# Designing a minibinder against a bacterial DUF1285 protein

Our target is a bacterial DUF1285 domain-containing protein.

Target sequence: MKSIADFSVLRIKDEAYDIVIKHDGAWWHEGVPIKRSALVRLFNTVLRYDGEKDEYWLVTPAEAGRIKVEDVPYVITDFYNENGTLYLVTNLGKEIAVSDQNPIEVCEDKVTQMMLPYVDTGGGLKARLGRAVYYKLIDTAQEKEAGRWYITSAGQDFLIGTINDDT

Starting binder: NDENEEAARALIERLLRLLRELRDNPEDAPERLARQLESLTQQLVEAFEKGDDEQVERIRQAFFEFFRAALELARQ

Predicted structure:
């Protein structure tokens, strides 16, 4: 799909939709959860991130509308290892291979202010490790410096957690 | 002009049928919808580059009606 800039000559009217992607990745419309996962997946195909304004939009050729996202649009709900590469799985079923081309970064959760691992799924649309998944992944990690925990994927080490037990 | 209007109605009806399939049987409807939306997007780009304003508006109207129907389905 073309970027928002690609449609500027079509005079796409800017709107705002009453849609919120909640912290847990659930989509809400007009204060009610969207119950159909297939409909959420459809809306996701037109989801775009404007990194300069830190805004999320649903963009079609006829219109574009801002939505709200509480932290990031996706949550990592599962992972697996295959041939030395860690794969993360989003709540919408997308699989992300962790590598230096698609690294894990530890960032602050906008809702909880906890430092958690994130990954870019493409186009600045990021996913955060869910807490249960984070604890499972940490259990497989190696401490390489005091309080700093790493996983290995695709021949590279990625920081995924820190433990601040110093006074 | 009547032919163009009927073609636009057929586009809208095809998209709405796929959206109803998503409501009733969600398994492969998203992929079929995605392919149709990509095809319509390509047609829109081609029409715009050729200056075919009537085709541009027909395709934009189809996207508009489809997306509004999808938002309405989200209320269910």
């Amino acid at each position: 799909m073309k970027s928002i800039a690609d449609f500027s000559v079509l005079r796409i009217k800017d709107e705002a939709y009453d849609i919120v992607i909640k912290h847990d990745g659930a989509w809400w419309h007009e204060g009610v959860p969207i119950k159909r996962s297939a409909l959420v997946r459809l809306f996701n195909t037109v989801l775009r991130y404007d990194g300069e304004k830190d805004e999320y939009w649903l963009v079609t050729p006829a219109e574009a509308g801002r939505i709200k996202v509480e932290d990031v649009p996706y949550v990592i709900t599962d992972f697996y290892n295959e041939n030395g590469t860690l794969y993360l799985v989003t709540n919408l079923g997308k699989e992300i291979a962790v590598s230096d081309q698609n690294p894990i970064e530890v960032c602050e959760d906008k809702v909880t202010q906890m430092m958690l691992p994130y990954v870019d799924t493409g186009g600045g649309l990021k996913a955060r490790l869910g807490r249960a998944v984070y604890y499972k992944l940490i259990d497989t990690a190696q401490e390489k410096e005091a309080g700093r925990w790493y996983i290995t994927s695709a021949g590279q080490d990625f920081l995924i957690g820190t433990i601040n037990d110093d006074t | 002009n009547d032919e163009n209007e009927e073609a636009a109605r057929a586009l809208i009806e095809r998209l709405l049928r796929l959206l109803r399939e998503l409501r009733d049987n969600p398994e492969d409807a998203p992929e079929r919808l995605a392919r149709q939306l990509e095809s319509l997007t390509q047609q829109l780009v081609e029409a715009f580059e050729k200056g075919d304003d009537e085709q541009v508006e027909r395709i934009r109207q189809a996207f508009f009606e489809f997306f509004r129907a999808a938002l309405e389905l989200a209320r269910q």

Nobody has made or tested these binders, so every structure and binding effect here is a prediction.

## A29D

A29D seems to enhance predicted affinity. Neither alanine nor aspartate at this binder loop position holds a steady contact, so the effect may be indirect: nearby, binder Glu31 gains a salt bridge to target Arg41. This variant becomes our baseline, the design to beat.

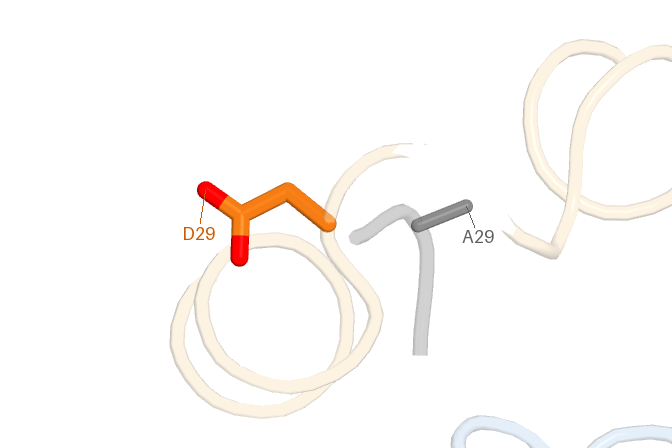
A29D, with no target residue near enough to draw; close-ups show old side chains gray, new ones orange and target residues blue. In every panel, a dashed line is a polar contact in that particular model; only those that persist from model to model count as bonds in the text.

## R23Q

Variant R23Q behaves as a compromised binder in the model. In helix 1, glutamine makes a backbone hydrogen bond to target Arg36, which arginine only grazed. But binder Leu22, Ala34 and Glu38 lose packing, which may outweigh that bond. We keep Arg23.

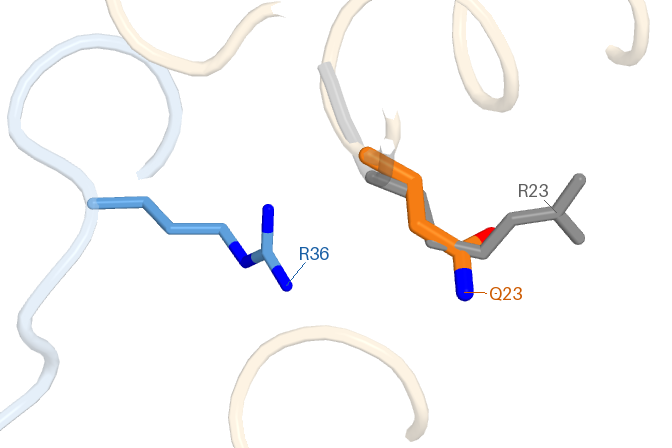
R23Q beside target Arg36.

## L37D and F66H

Once L37D and F66H are introduced, the predicted interaction weakens sharply, and the binder cannot be placed reliably. Both original residues, in helices 2 and 3, rested against target Leu42. Polar replacements probably suit that greasy surface poorly, though we cannot separate their effects. Both are dropped.

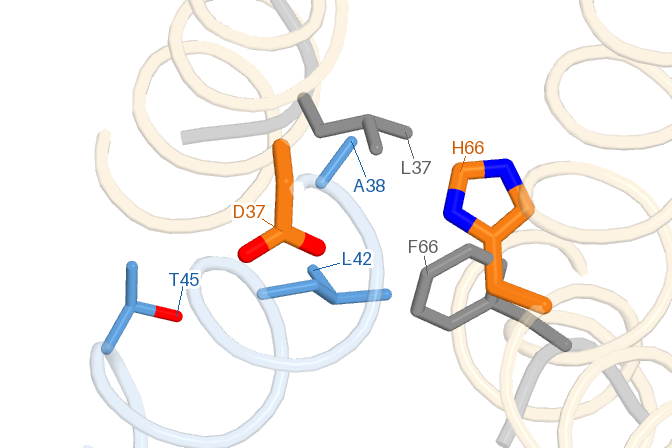
L37D and F66H on the earlier pose, with target Ala38, Leu42 and Thr45.

## F63Y

F63Y appears to raise computed affinity. In helix 3, tyrosine keeps phenylalanine's packing against target Thr60 and Pro61 and also reaches Ala62. The hydroxyl plausibly extends the ring's coverage of this loop. Tyr63 joins the baseline.

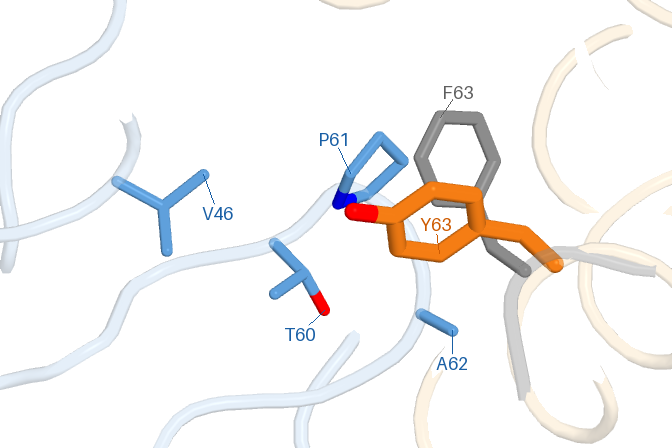
F63Y with target Val46, Thr60, Pro61 and Ala62.

## V45I and L73I

The V45I and L73I variant is modelled as a poorer binder. Binder Ile45 reaches target Ile4, where valine had no steady partner, but binder Ile73 retains only target Leu39, losing Arg36. Binder Arg68 also ends up near the like-charged target Lys13. Either cost could matter, and the baseline stands.

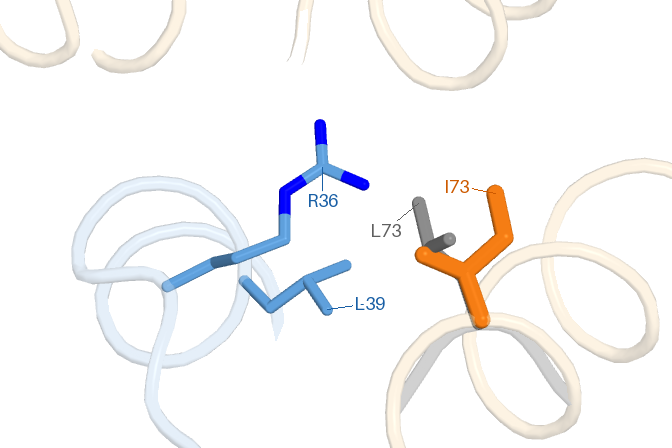
L73I with target Arg36 and Leu39.

## E38D, F64Y, L73Y and Q76V

With E38D, F64Y, L73Y and Q76V, the predicted interaction weakens greatly. The shorter binder Asp38 loses glutamate's salt bridge to target Arg41, and binder Glu31 loses its own. Binder Tyr73 gives up target Arg36 and only brushes Leu39. Binder Tyr64 still lies against target Glu63, while the terminal Val76 loses glutamine's faint contacts. The damage may be shared, and we discard the set.

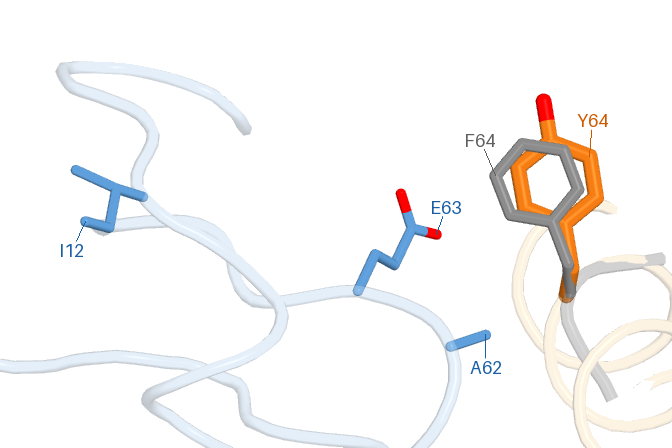
F64Y with target Ile12, Ala62 and Glu63.

## E31N

E31N seems to diminish predicted affinity severely. Early in helix 2, a salt bridge to target Arg41 becomes a neutral hydrogen bond, and binder Ala34 and Leu73 lose packing. Negative charge may help near this arginine, at least in this baseline. Glu31 stays.

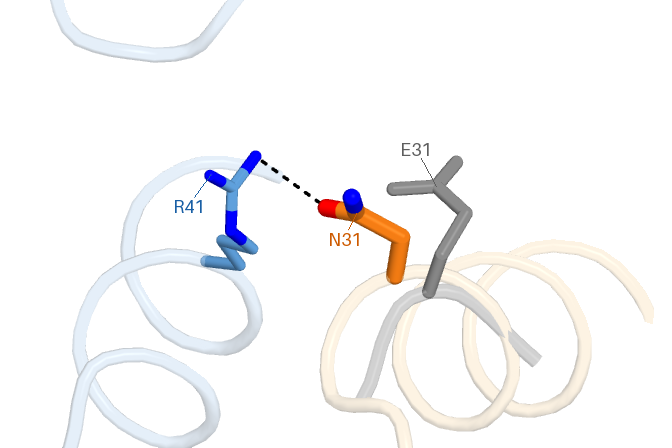
E31N beside target Arg41.

## R60K and F67L

The R60K and F67L variant behaves as a weaker binder in the model. In helix 3, Phe67 spanned target Tyr17, Phe43 and Thr60; leucine keeps Tyr17 and meets Glu63, but loses the others. Binder Lys60 only skims target Ala62, where arginine packed. Both replacements seem to fill their sites less well, and neither is kept.

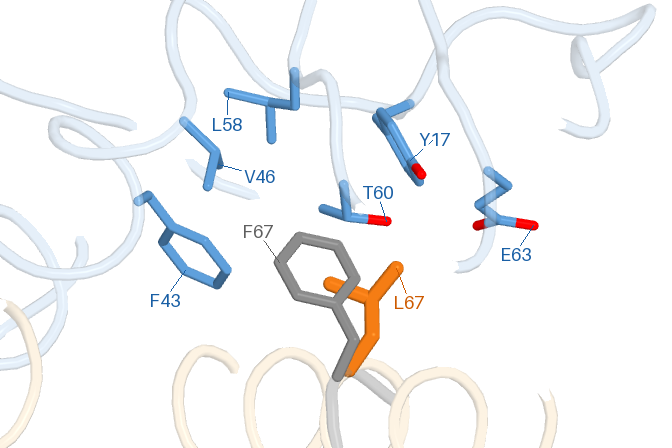
F67L with target Tyr17, Phe43, Leu58, Thr60 and Glu63.

## A34I and F64Y

Once A34I and F64Y are introduced, the predicted interaction strengthens. In helix 2, position 34 moves from target Ala38 and Arg41 to Thr45, while binder Pro30 takes over those former partners and binder Leu33 meets target Leu42. Binder Tyr64 adds target Ala62 to its Glu63 contact.

Broader packing may explain the gain, though neither mutation is isolated. Notice that binder Glu31 loses its salt bridge, so that bridge is not indispensable. Both mutations enter the baseline.

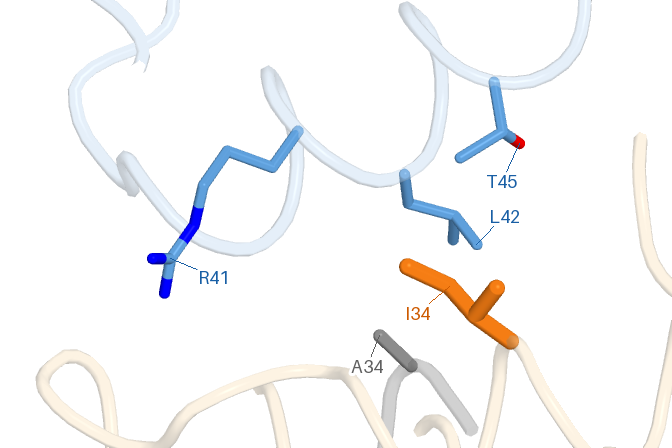
A34I with target Arg41, Leu42 and Thr45.

## E38A, L44F, R60L and R75L

Together, E38A, L44F, R60L and R75L appear to lower computed affinity. Binder Leu60 cannot make arginine's hydrogen bonds to the backbone of target Arg11 and Pro61, and binder Leu75 forfeits a salt bridge to target Glu30. Binder Phe44 loses target Leu10, while position 38 has no steady partner either way. The lost polar contacts are plausible culprits, and we keep the baseline.

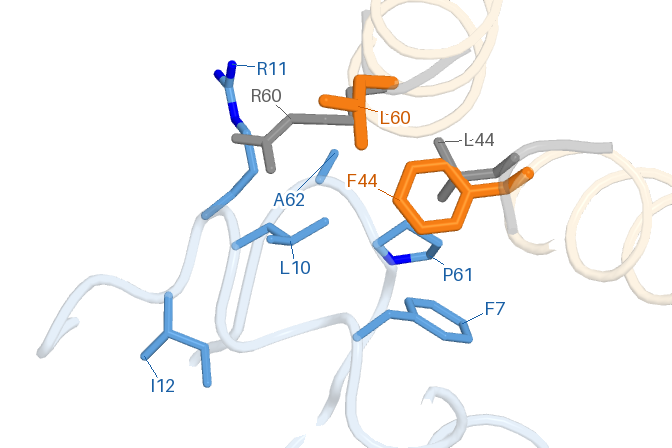
R60L and L44F with target Phe7, Leu10, Arg11, Pro61 and Ala62.

## L37A and T41I

The L37A and T41I variant is modelled as a badly compromised binder. In helix 2, position 41 trades target Phe7 for Val46, while position 37 only grazes target Leu42 before and after. Binder Pro30, Leu33 and Ile34 all lose packing, suggesting that the helix shifts. We reject the pair.

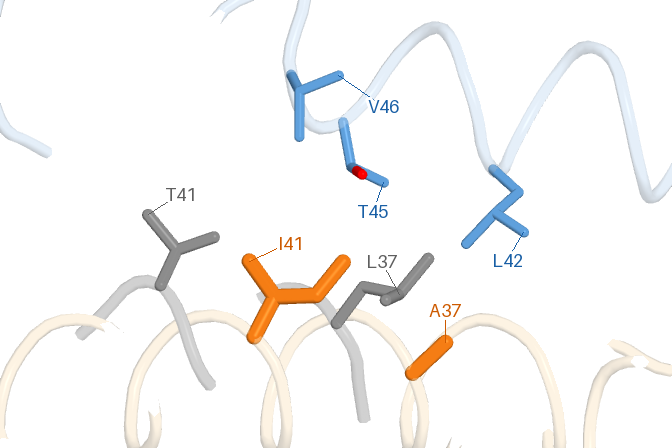
T41I and L37A with target Leu42, Thr45 and Val46.

## T41I

With T41I alone, the predicted interaction weakens. Binder residue 41 again leaves target Phe7, this time for Pro61, and binder Pro30 and Ala74 lose contacts. The drop is smaller than with the pair, so binder Leu37 probably matters despite its light contact, perhaps by supporting the fold. Thr41 stays.

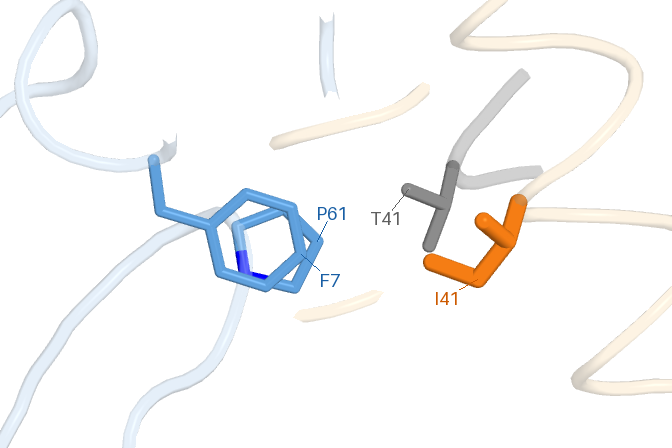
T41I with target Phe7 and Pro61.

## L44V, V45I, Y64F and R75A

L44V, V45I, Y64F and R75A seem to cut predicted affinity steeply. The shorter binder Val44 keeps target Pro61 but loses Phe7 and Leu10, and binder Ile45 merely brushes that proline. Binder Phe64 lets go of target Ala62, and binder Ala75 loses the bridge to target Glu30. These losses probably add up, and nothing carries forward.

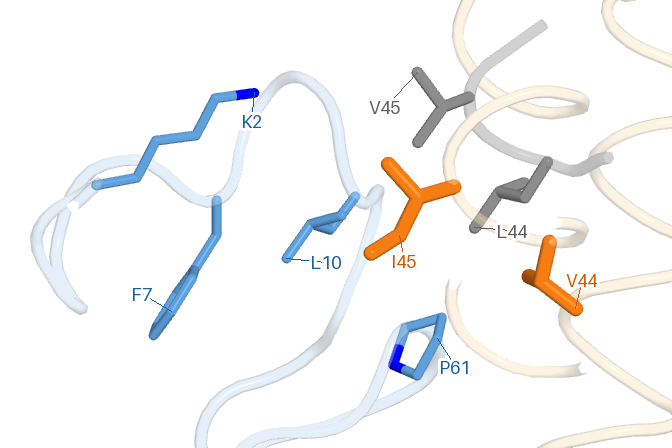
L44V and V45I with target Lys2, Phe7, Leu10 and Pro61.

## I34Y

Variant I34Y behaves as a much poorer binder in the model. Tyrosine leaves target Thr45, contacts Leu42 and hydrogen-bonds to the Ala38 backbone. Meanwhile binder Pro30, Leu33 and Thr41 lose packing. The ring may be too bulky to let its neighbors settle, so we retain isoleucine.

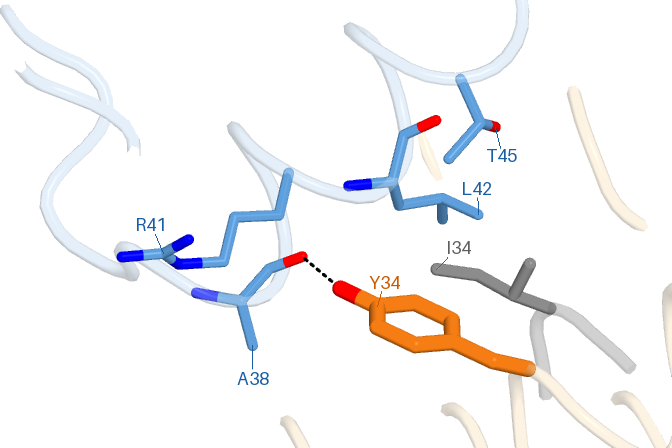
I34Y with target Ala38, Arg41, Leu42 and Thr45.

## A8G, A70L, A74I and Q76N

Once A8G, A70L, A74I and Q76N are introduced, the predicted interaction strengthens. In helix 3, Leu70 adds target Leu42 to alanine's contact with Phe43. Binder Ile74 brings more bulk to the same target residues, His29, Ile34 and Phe43. Binder Gly8 and Asn76 have no steady partners. Better filling of the hydrophobic patch is a likely explanation, though no mutation earns individual credit. All four join the baseline.

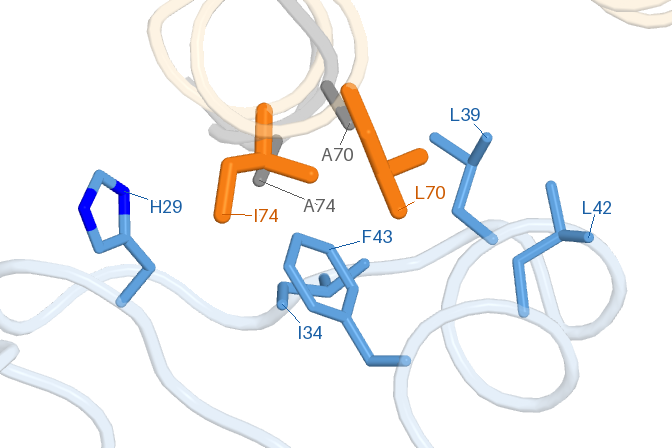
A74I and A70L with target His29, Ile34, Leu39, Leu42 and Phe43.

## R23K, L37F, Y63D and L71A

R23K, L37F, Y63D and L71A appear to diminish computed affinity drastically, leaving no trustworthy binding geometry. Binder Tyr63 had covered target Thr60 and Pro61, and binder Leu71 lay against target Phe43; binder Arg23 and Leu37 made only light contacts. Removing the ring and the leucine's bulk could be responsible, but we have no new contacts to check. The baseline holds.

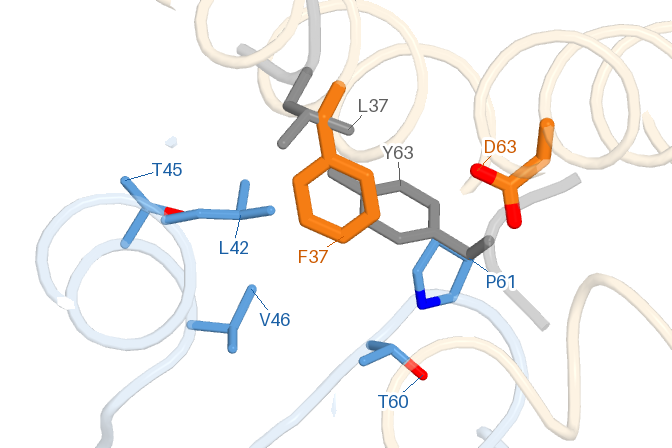
L37F and Y63D with target Leu42, Thr45, Val46, Thr60 and Pro61.

## P26Q, V45L, R60F and I74L

The P26Q, V45L, R60F and I74L variant is modelled as a far weaker binder, again without a dependable placement. Phenylalanine cannot supply binder Arg60's hydrogen bond to the target Pro61 backbone. The leucines reshape side chains that fitted target Ile4 and the Phe43 patch, and losing binder Pro26 may loosen its loop. The cause remains unresolved, and we keep none of them.

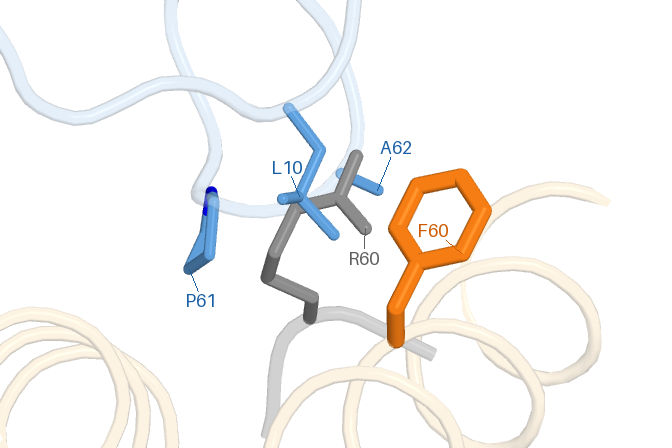
R60F with target Leu10, Pro61 and Ala62.

## What the predictions favor

The best design carries A8G, A29D, A34I, F63Y, F64Y, A70L, A74I and Q76N. It is predicted to bind far better than the starting design, with a confidently modelled interface.

Final binder: NDENEEAGRALIERLLRLLRELRDNPEDDPERLIRQLESLTQQLVEAFEKGDDEQVERIRQAYYEFFRALLELIRN

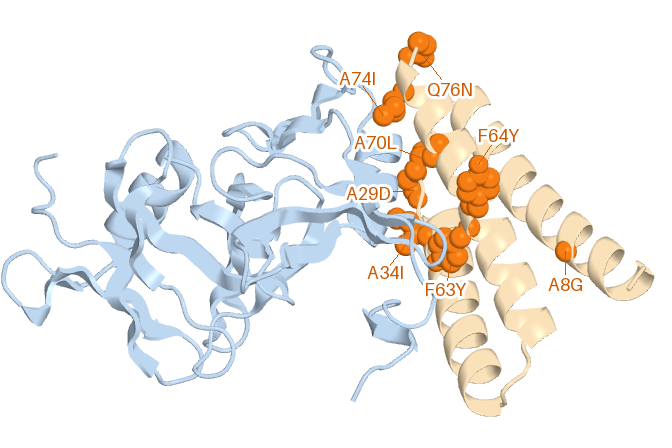
The final complex, with the target pale blue, the binder pale orange and changed side chains as orange spheres.

The predictions favor well-fitted hydrophobic coverage of target Leu42 and Phe43, supplied by binder Leu22, Pro30, Leu33, Phe67, Leu70, Leu71 and Ile74. Binder position 34 suits a medium aliphatic side chain against target Arg41 and Thr45, while binder Leu44, Val45 and Phe48 cover the target's N-terminal stretch.

Around target Thr60 to Glu63, they favor aromatic rings at binder positions 63, 64 and 67, with tyrosine preferred at 63. Binder Arg60 hydrogen-bonds to the target Pro61 backbone, and binder Arg68 pairs with target Glu63. At the other end, backbone hydrogen bonds link binder residues 22, 25 and 28 to target Arg36.

On the binder, the predictions argue against glutamine at 23, asparagine at 31, tyrosine at 34 and isoleucine at 41. Less certainly, because these mutations came in groups, they discourage replacing Leu37, Leu44, Arg60 or Leu73, and shrinking or charging the hydrophobic face.